Target, a PhnB-like domain-containing protein: MPDLNPYLSFRTDARPALEFYQSVLGGELGISVFGDFPDMVQDPSQQDLVMHGQLNTPDGLVLMASDTPDGMTYEKPQGISVSLSGNTQEVTQQVWDKLSEGATLTMPLDVPPWGGTFGMLVDRFGIAWRLHGDPE

Starting antibody Fv: VH: QVQLVQSGAEVKKPGESLKISCKGSGYTFSDSGIGWVRQKPGKGLEWVGIILLKVDYIRYSPSFQGLVTFSADKSSSTAYLQWSSLQASDTAIYYCARANSYFFPYGLDVWGQGTTVTVSS VL: QSVLTQPPSASGTPGQRVTISCSGGSSNIEKVAVNWYQQLPATAPKLLIYNNDQRPSGVSDRFSGSKSGTSASLAISGLQSVDEADYFCAAYDTKTKGLLFGGGTKLTVL

Here is the predicted structure of the unmutated complex.
Amino acid sequence: MPDLNPYLSFRTDARPALEFYQSVLGGELGISVFGDFPDMVQDPSQQDLVMHGQLNTPDGLVLMASDTPDGMTYEKPQGISVSLSGNTQEVTQQVWDKLSEGATLTMPLDVPPWGGTFGMLVDRFGIAWRLHGDPE
Amino acid sequence: QVQLVQSGAEVKKPGESLKISCKGSGYTFSDSGIGWVRQKPGKGLEWVGIILLKVDYIRYSPSFQGLVTFSADKSSSTAYLQWSSLQASDTAIYYCARANSYFFPYGLDVWGQGTTVTVSS
Amino acid sequence: QSVLTQPPSASGTPGQRVTISCSGGSSNIEKVAVNWYQQLPATAPKLLIYNNDQRPSGVSDRFSGSKSGTSASLAISGLQSVDEADYFCAAYDTKTKGLLFGGGTKLTVL
Repeated sequence: MPDLNPYLSFRTDARPALEFYQSVLGGELGISVFGDFPDMVQDPSQQDLVMHGQLNTPDGLVLMASDTPDGMTYEKPQGISVSLSGNTQEVTQQVWDKLSEGATLTMPLDVPPWGGTFGMLVDRFGIAWRLHGDPE
Repeated sequence: QVQLVQSGAEVKKPGESLKISCKGSGYTFSDSGIGWVRQKPGKGLEWVGIILLKVDYIRYSPSFQGLVTFSADKSSSTAYLQWSSLQASDTAIYYCARANSYFFPYGLDVWGQGTTVTVSS
Repeated sequence: QSVLTQPPSASGTPGQRVTISCSGGSSNIEKVAVNWYQQLPATAPKLLIYNNDQRPSGVSDRFSGSKSGTSASLAISGLQSVDEADYFCAAYDTKTKGLLFGGGTKLTVL
């Protein structure tokens, strides 16, 4: 069965970002670093960079991320957001409260004209999120 | 053209009830919210609250909780602001404004002309 | 706390650039976009700037907005006598879950 998941690129913040998302969403976090494969990067200071990190939430959601070693081009994401929907308004509020620490709220979580709850933010690591809590 | 037209000026005594209206035209009335804003003589703007018409959701500013009631009649595209017992301190101009979801949170993009309410003993 | 503070008045002469400040806090302007409203004498307010720096259709490009930290600013370039009005900043406050208005700034064109 194929899957489609967000894959987030960071300059060097993939580990703290994934640990943060684990603290928000729960689940199992697995990280492989470039140093696990000694021939991949020569600079010792980059051996702890995340080659592949994966968060598997209890609800079966998957979020992936990696760092960008020196010599590769890094660009901040634009025009993309991670959408989290299908939760109750209470759960959506709990996730929002945690994500919003250190964030810019492009649209604060509140009741939109179509009901439920909805909000948009850019988190402390520069990742854009949209959260939608189902109508009761 | 999008318009909000409010009911005419009111002169009342303390203790009387009042219901003022705000009629929308030129757009799908129920797809937007209506915000209410008070302006006392010579003072600034105060948010009274919002009604979201599609879902019948109401939020009052804490300063107005229990003092006013919002309602709407979707068939006539009209929102209402009412008091059960007016006080002299309610003397003000009351505006309704469309709360467009594009300007969320609570962006007020089209305003009515205002209803002047005078409460004097 | 949940208050937006503006100077009560501002003034300029025709052709000048005038700025009007709006101070807030961590539960509003720091995190949430600022809107600006113009109220001409004896008229209803009108949306002038939304989302910090965007102009609705029909608003002159002489009006511009900006935000830094807990402060927002409205700038009016090429000041004209028709700009004489009250100007209000507004922002959603995450603490009270409602809309805040600044106290307003009366702009006089000398």

The site centers on the target's stretch from A103 to G115, a short strand running into a proline-rich loop, with S100 and F118 nearby. Binder residues carry HC (heavy chain) or LC (light chain) and are numbered sequentially along each chain. Residues without a prefix are the target's. All structures and changes in binding here come from computation, not experiment.

At the start, the light chain meets L105, P108 and D110, while the heavy chain reaches M107, V111 and the loop through G115. The acidic D110 forms a salt bridge with HC R59 and hydrogen bonds with HC Y106 and LC Y92.

Is the HC P105F + LC V32L + LC Y92F variant predicted to bind worse than the starting design?

Result: Yes, far worse. Originally, HC P105 in CDR-H3 has no steady contact, LC V32 in CDR-L1 rests against L105 and P108, and LC Y92 in CDR-L3 lies against P108 and D110. The variant has no reliable pose. Losing the tyrosine hydroxyl that bonds to D110 may matter, as may the added bulk, but the effects cannot be separated.

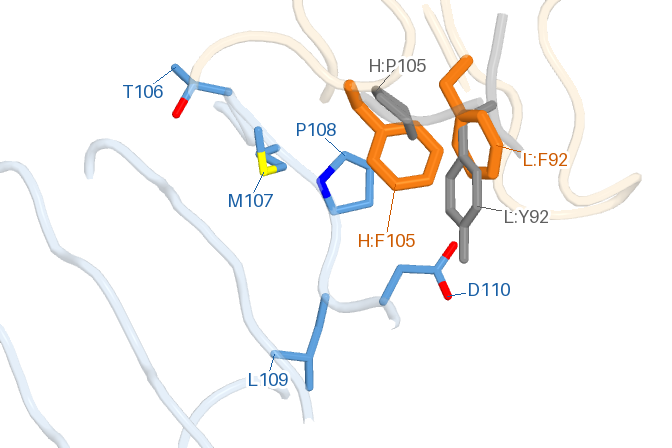
LC Y92F and HC P105F near target T106 to D110, with old side chains gray, new ones orange and target residues blue. Dashes in these pictures mark polar contacts in a single prediction; only those that persist from model to model count as bonds in the text.

Is LC Y92K alone likely to gain or lose affinity?

Result: It is predicted to lose a great deal, and its placement is uncertain. Lysine might seem a natural partner for D110, but it probably cannot replace a ring that both covers P108 and positions a hydrogen bond.

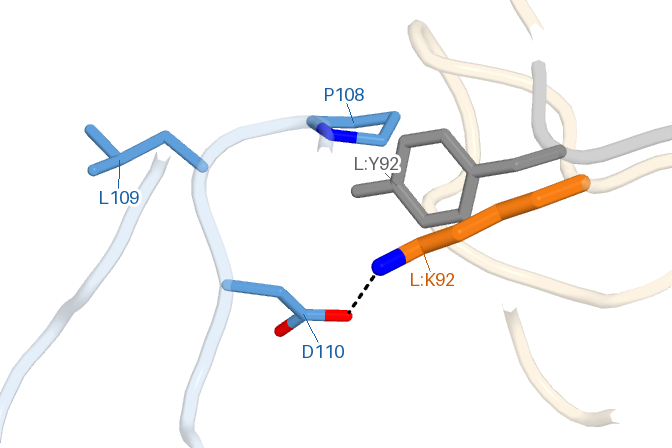
LC Y92K beside target P108, L109 and D110.

What is the call on HC V55I: keep, cut or indifferent?

Result: Indifferent; predicted binding is about flat. In CDR-H2, valine touches W114 and G115, and isoleucine also reaches P113. The extra contact brings no clear benefit, so the starting design stays.

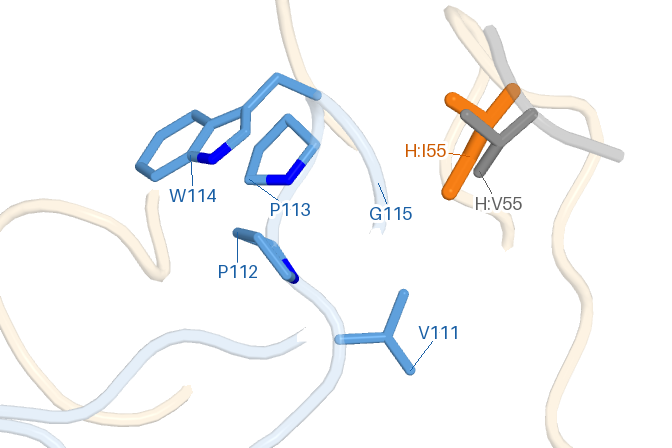
HC V55I beside the target loop from V111 to G115.

Is HC V55G + HC F104N + LC T94S expected to bind worse than the best design so far?

Result: Yes, much worse, with no dependable pose. The substitutions remove the valine against W114 and G115, the CDR-H3 ring against M107, and a methyl from a CDR-L3 threonine that only grazes L105. Lost nonpolar surface or a looser CDR-H2 could be responsible, but no single substitution can be blamed.

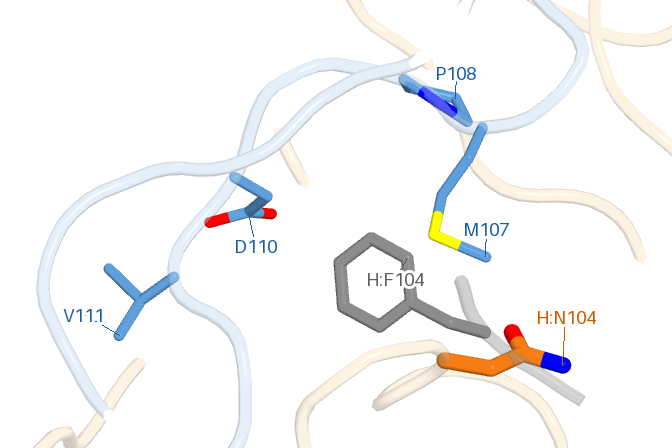
HC F104N, laid onto the earlier design's pose, near target M107, P108, D110 and V111.

Should HC L52Y + LC K31R gain or lose affinity?

Result: It is predicted to gain. In CDR-H2, HC L52 touches V111, whereas tyrosine lies against P112 and P113, and aromatic rings often pair well with prolines. In CDR-L1, arginine retains lysine's packing and backbone hydrogen bond with L105 and adds a bond to the S100 backbone. Either change could outweigh the packing that LC Y92 loses on D110. Both are carried forward.

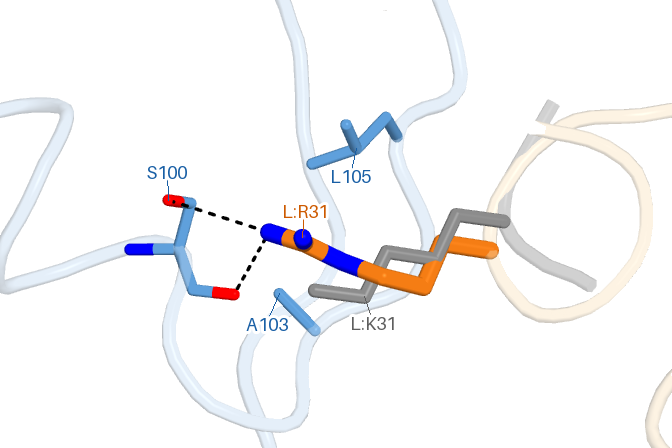
LC K31R with target S100, A103 and L105.

Keep, cut or indifferent on LC R31Y?

Result: Cut; predicted binding falls sharply, and the variant finds no convincing pose. Arginine runs alongside L105 and reaches the S100 backbone. A rigid ring probably fits this path less well than the long, flexible, basic side chains of arginine and lysine.

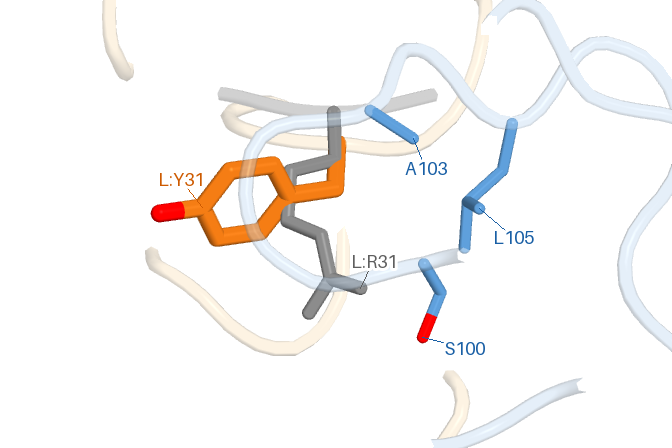
LC R31Y with target S100, A103 and L105.

Does HC G33Q + HC P105R + LC A33P bind worse in the prediction than the best design so far?

Result: No, it is better. None of the three old residues has a steady contact. Now HC Q33 in CDR-H1 meets P113, and LC P33 in CDR-L1 brushes L105 and T106. HC R105 lies along M107, P108 and D110 and hydrogen bonds to the backbones of P108, D110, V111 and F118. Arginine's several donors suit such a cluster of carbonyls, although this variant cannot apportion the credit. LC Y92 also regains its packing on D110. All three substitutions stay.

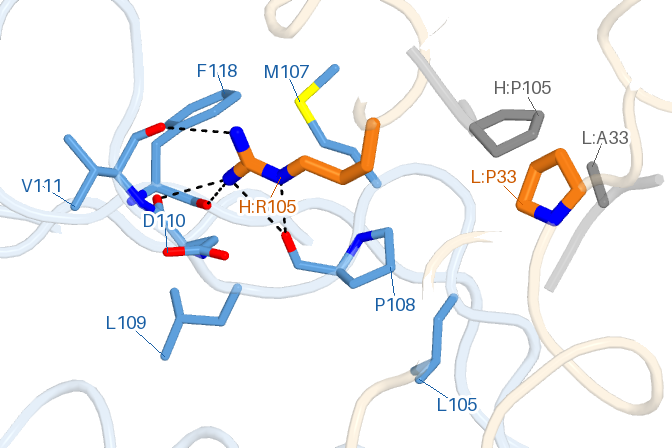
HC P105R and LC A33P near target L105, M107 to V111, and F118.

Is HC F104S likely to raise or lower affinity?

Result: The prediction is a rise, and serine is carried forward. By this stage the phenylalanine only skims M107, as does serine, so contacts do not explain the gain. A small polar residue may simply sit more comfortably next to HC R105.

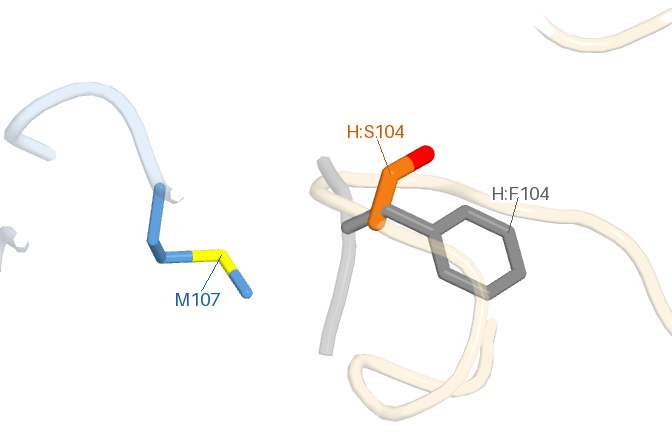
HC F104S beside target M107.

What is the call on HC R105S + LC P33A?

Result: Cut; modelled binding is far worse. Serine merely brushes T106 and P108, giving up arginine's packing and backbone hydrogen bonds. Alanine loses the contact that LC P33 now makes with T106. HC Y106 regains a bond to D110, but that does not compensate. The arginine looks like the larger loss, though both change together.

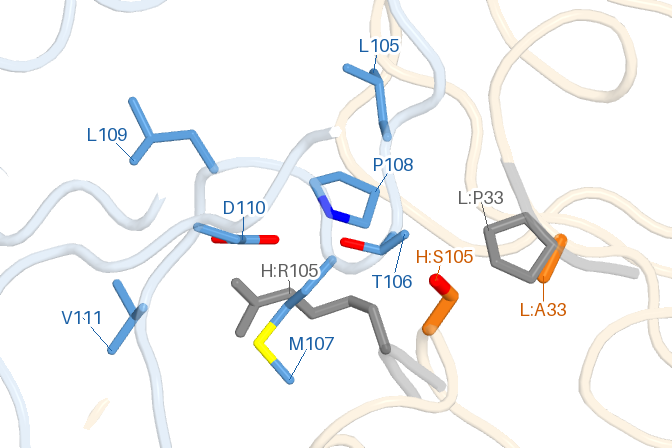
HC R105S and LC P33A along target L105 to V111.

Is HC Y57T + LC Y92L predicted to bind worse than the best design so far?

Result: Yes, by a wide margin, and no pose is trustworthy. HC Y57 in CDR-H2 covers V111, and LC Y92 engages P108 and D110. Threonine has less reach, and leucine has no hydroxyl to offer D110. The loss fits the other replacements of LC Y92, but leaves the contribution of HC Y57 unresolved.

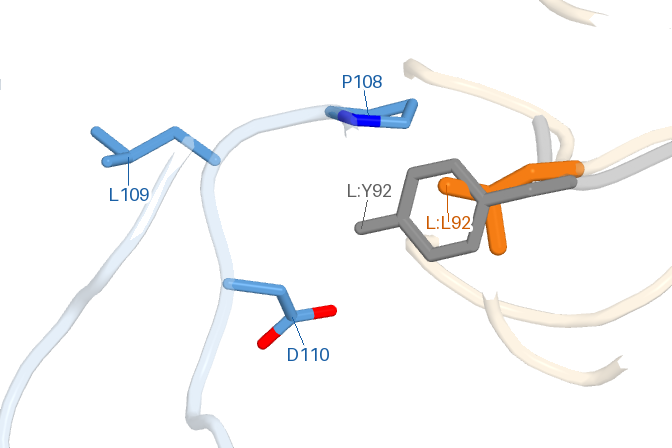
LC Y92L, laid onto the earlier design's pose, near target P108, L109 and D110.

Would HC S104L gain or lose affinity?

Result: A large loss is expected, with no well-defined pose. Serine hardly touches M107, so lost contacts do not account for it. Since serine also outperforms phenylalanine, bulk here may disturb the way CDR-H3 sits.

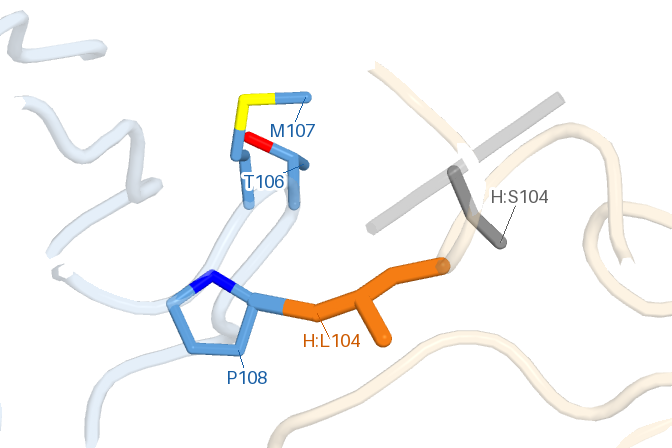
HC S104L near target T106, M107 and P108.

Keep, cut or indifferent on HC R105P + LC R31K?

Result: Cut; computed binding drops steeply. Both starting residues return. Proline still touches M107 and P108, and lysine keeps its L105 contacts, but the arginines' bonds to the backbones of P108, V111, F118 and S100 disappear. HC Y106 again picks up D110. With much of the packing preserved, the missing hydrogen bonds are the likely cause.

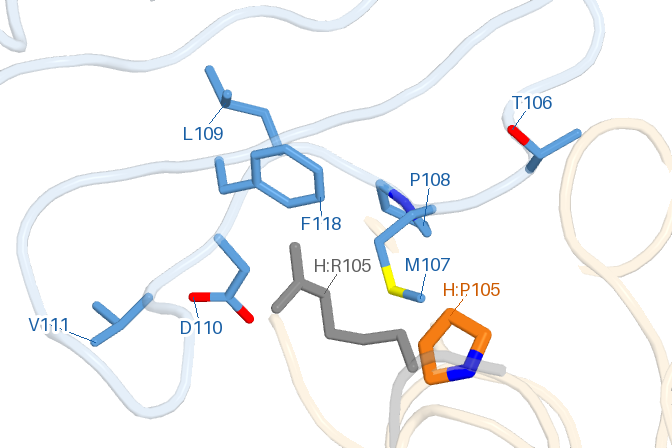
HC R105P near target T106 to V111 and F118.

Is HC R105F expected to bind worse than the best design so far?

Result: Yes, worse. Phenylalanine covers M107, P108 and D110 as arginine does, but its ring cannot bond to their backbone or that of neighboring residues. LC V32 also loses P108 and LC P33 loses T106, while LC R31 gains A103. This single substitution suggests that packing alone cannot replace arginine's polar tip.

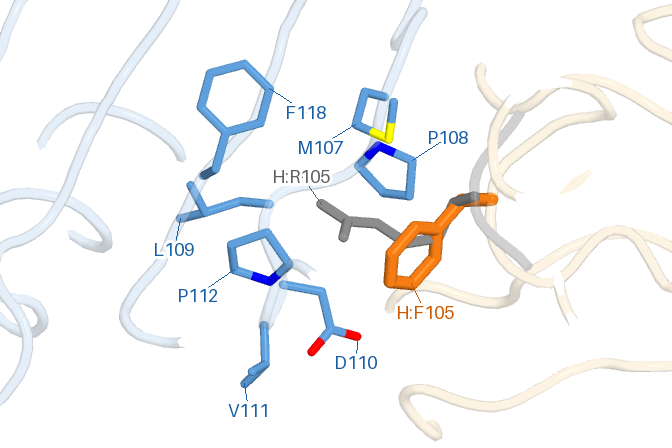
HC R105F near target M107 to P112 and F118.

Is HC V55L + HC S101E likely to gain or lose affinity?

Result: It is predicted to gain, and both substitutions are kept. Leucine holds G115 but gives up valine's contact with W114. In CDR-H3, serine only grazes M107 and P113, whereas the longer glutamate rests against both. No salt bridge to the target appears, so reach may matter more than charge, though neither substitution is tested alone.

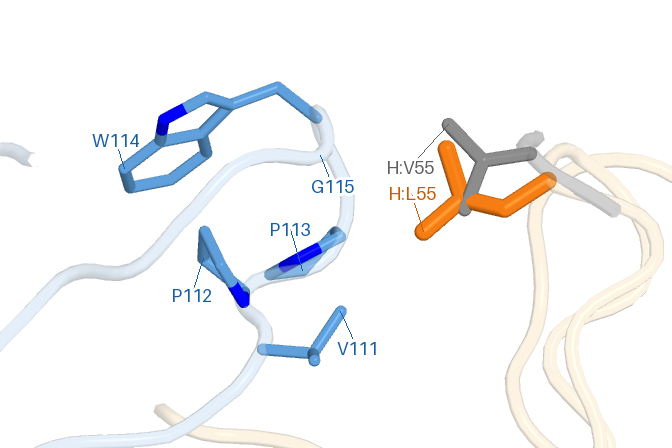
HC V55L beside target V111 to G115.

This variant is the best overall, with a confidently modelled interface and far better predicted binding than the start. It carries HC G33Q + L52Y + V55L + S101E + F104S + P105R and LC K31R + A33P.

Final design: VH: QVQLVQSGAEVKKPGESLKISCKGSGYTFSDSQIGWVRQKPGKGLEWVGIIYLKLDYIRYSPSFQGLVTFSADKSSSTAYLQWSSLQASDTAIYYCARANEYFSRYGLDVWGQGTTVTVSS VL: QSVLTQPPSASGTPGQRVTISCSGGSSNIERVPVNWYQQLPATAPKLLIYNNDQRPSGVSDRFSGSKSGTSASLAISGLQSVDEADYFCAAYDTKTKGLLFGGGTKLTVL

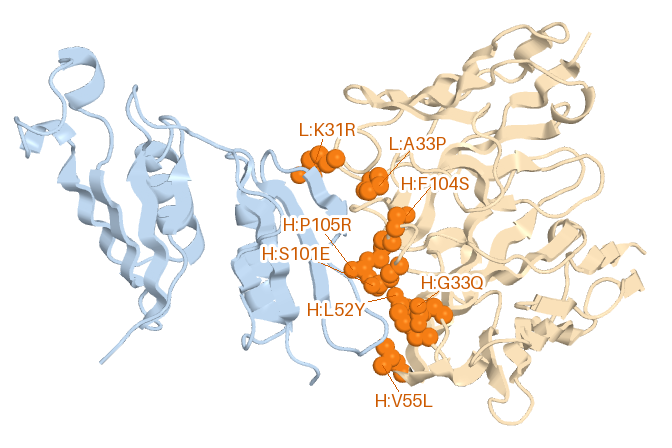
The whole final complex, with the target pale blue, the binder pale orange and side chains that differ from the start as orange spheres.

Against this target, the predictions favor side chains that both pack along the L105 to P113 stretch and form hydrogen bonds. At HC 105, arginine reaches the backbones of P108, D110, V111 and F118. At LC 31, arginine spans L105 and the S100 backbone. At LC 92, tyrosine covers P108 and bonds to D110, which also keeps its salt bridge with HC R59.

Around these anchors, the favored design uses compact nonpolar residues, LC V32 and LC P33, against L105, T106 and P108. HC Y52 and HC Y57 cover V111, with HC Y52 also bonding to its backbone and touching P113. HC Q33 and HC E101 have the length to reach P113, and a branched aliphatic residue at HC 55 meets G115. These supporting choices are less certain, since most change only in combination or not at all.

The predictions argue against bulk at HC 104, where serine does best, against aromatic rings in place of either anchoring arginine, and against replacing LC Y92, even with a positive charge next to D110.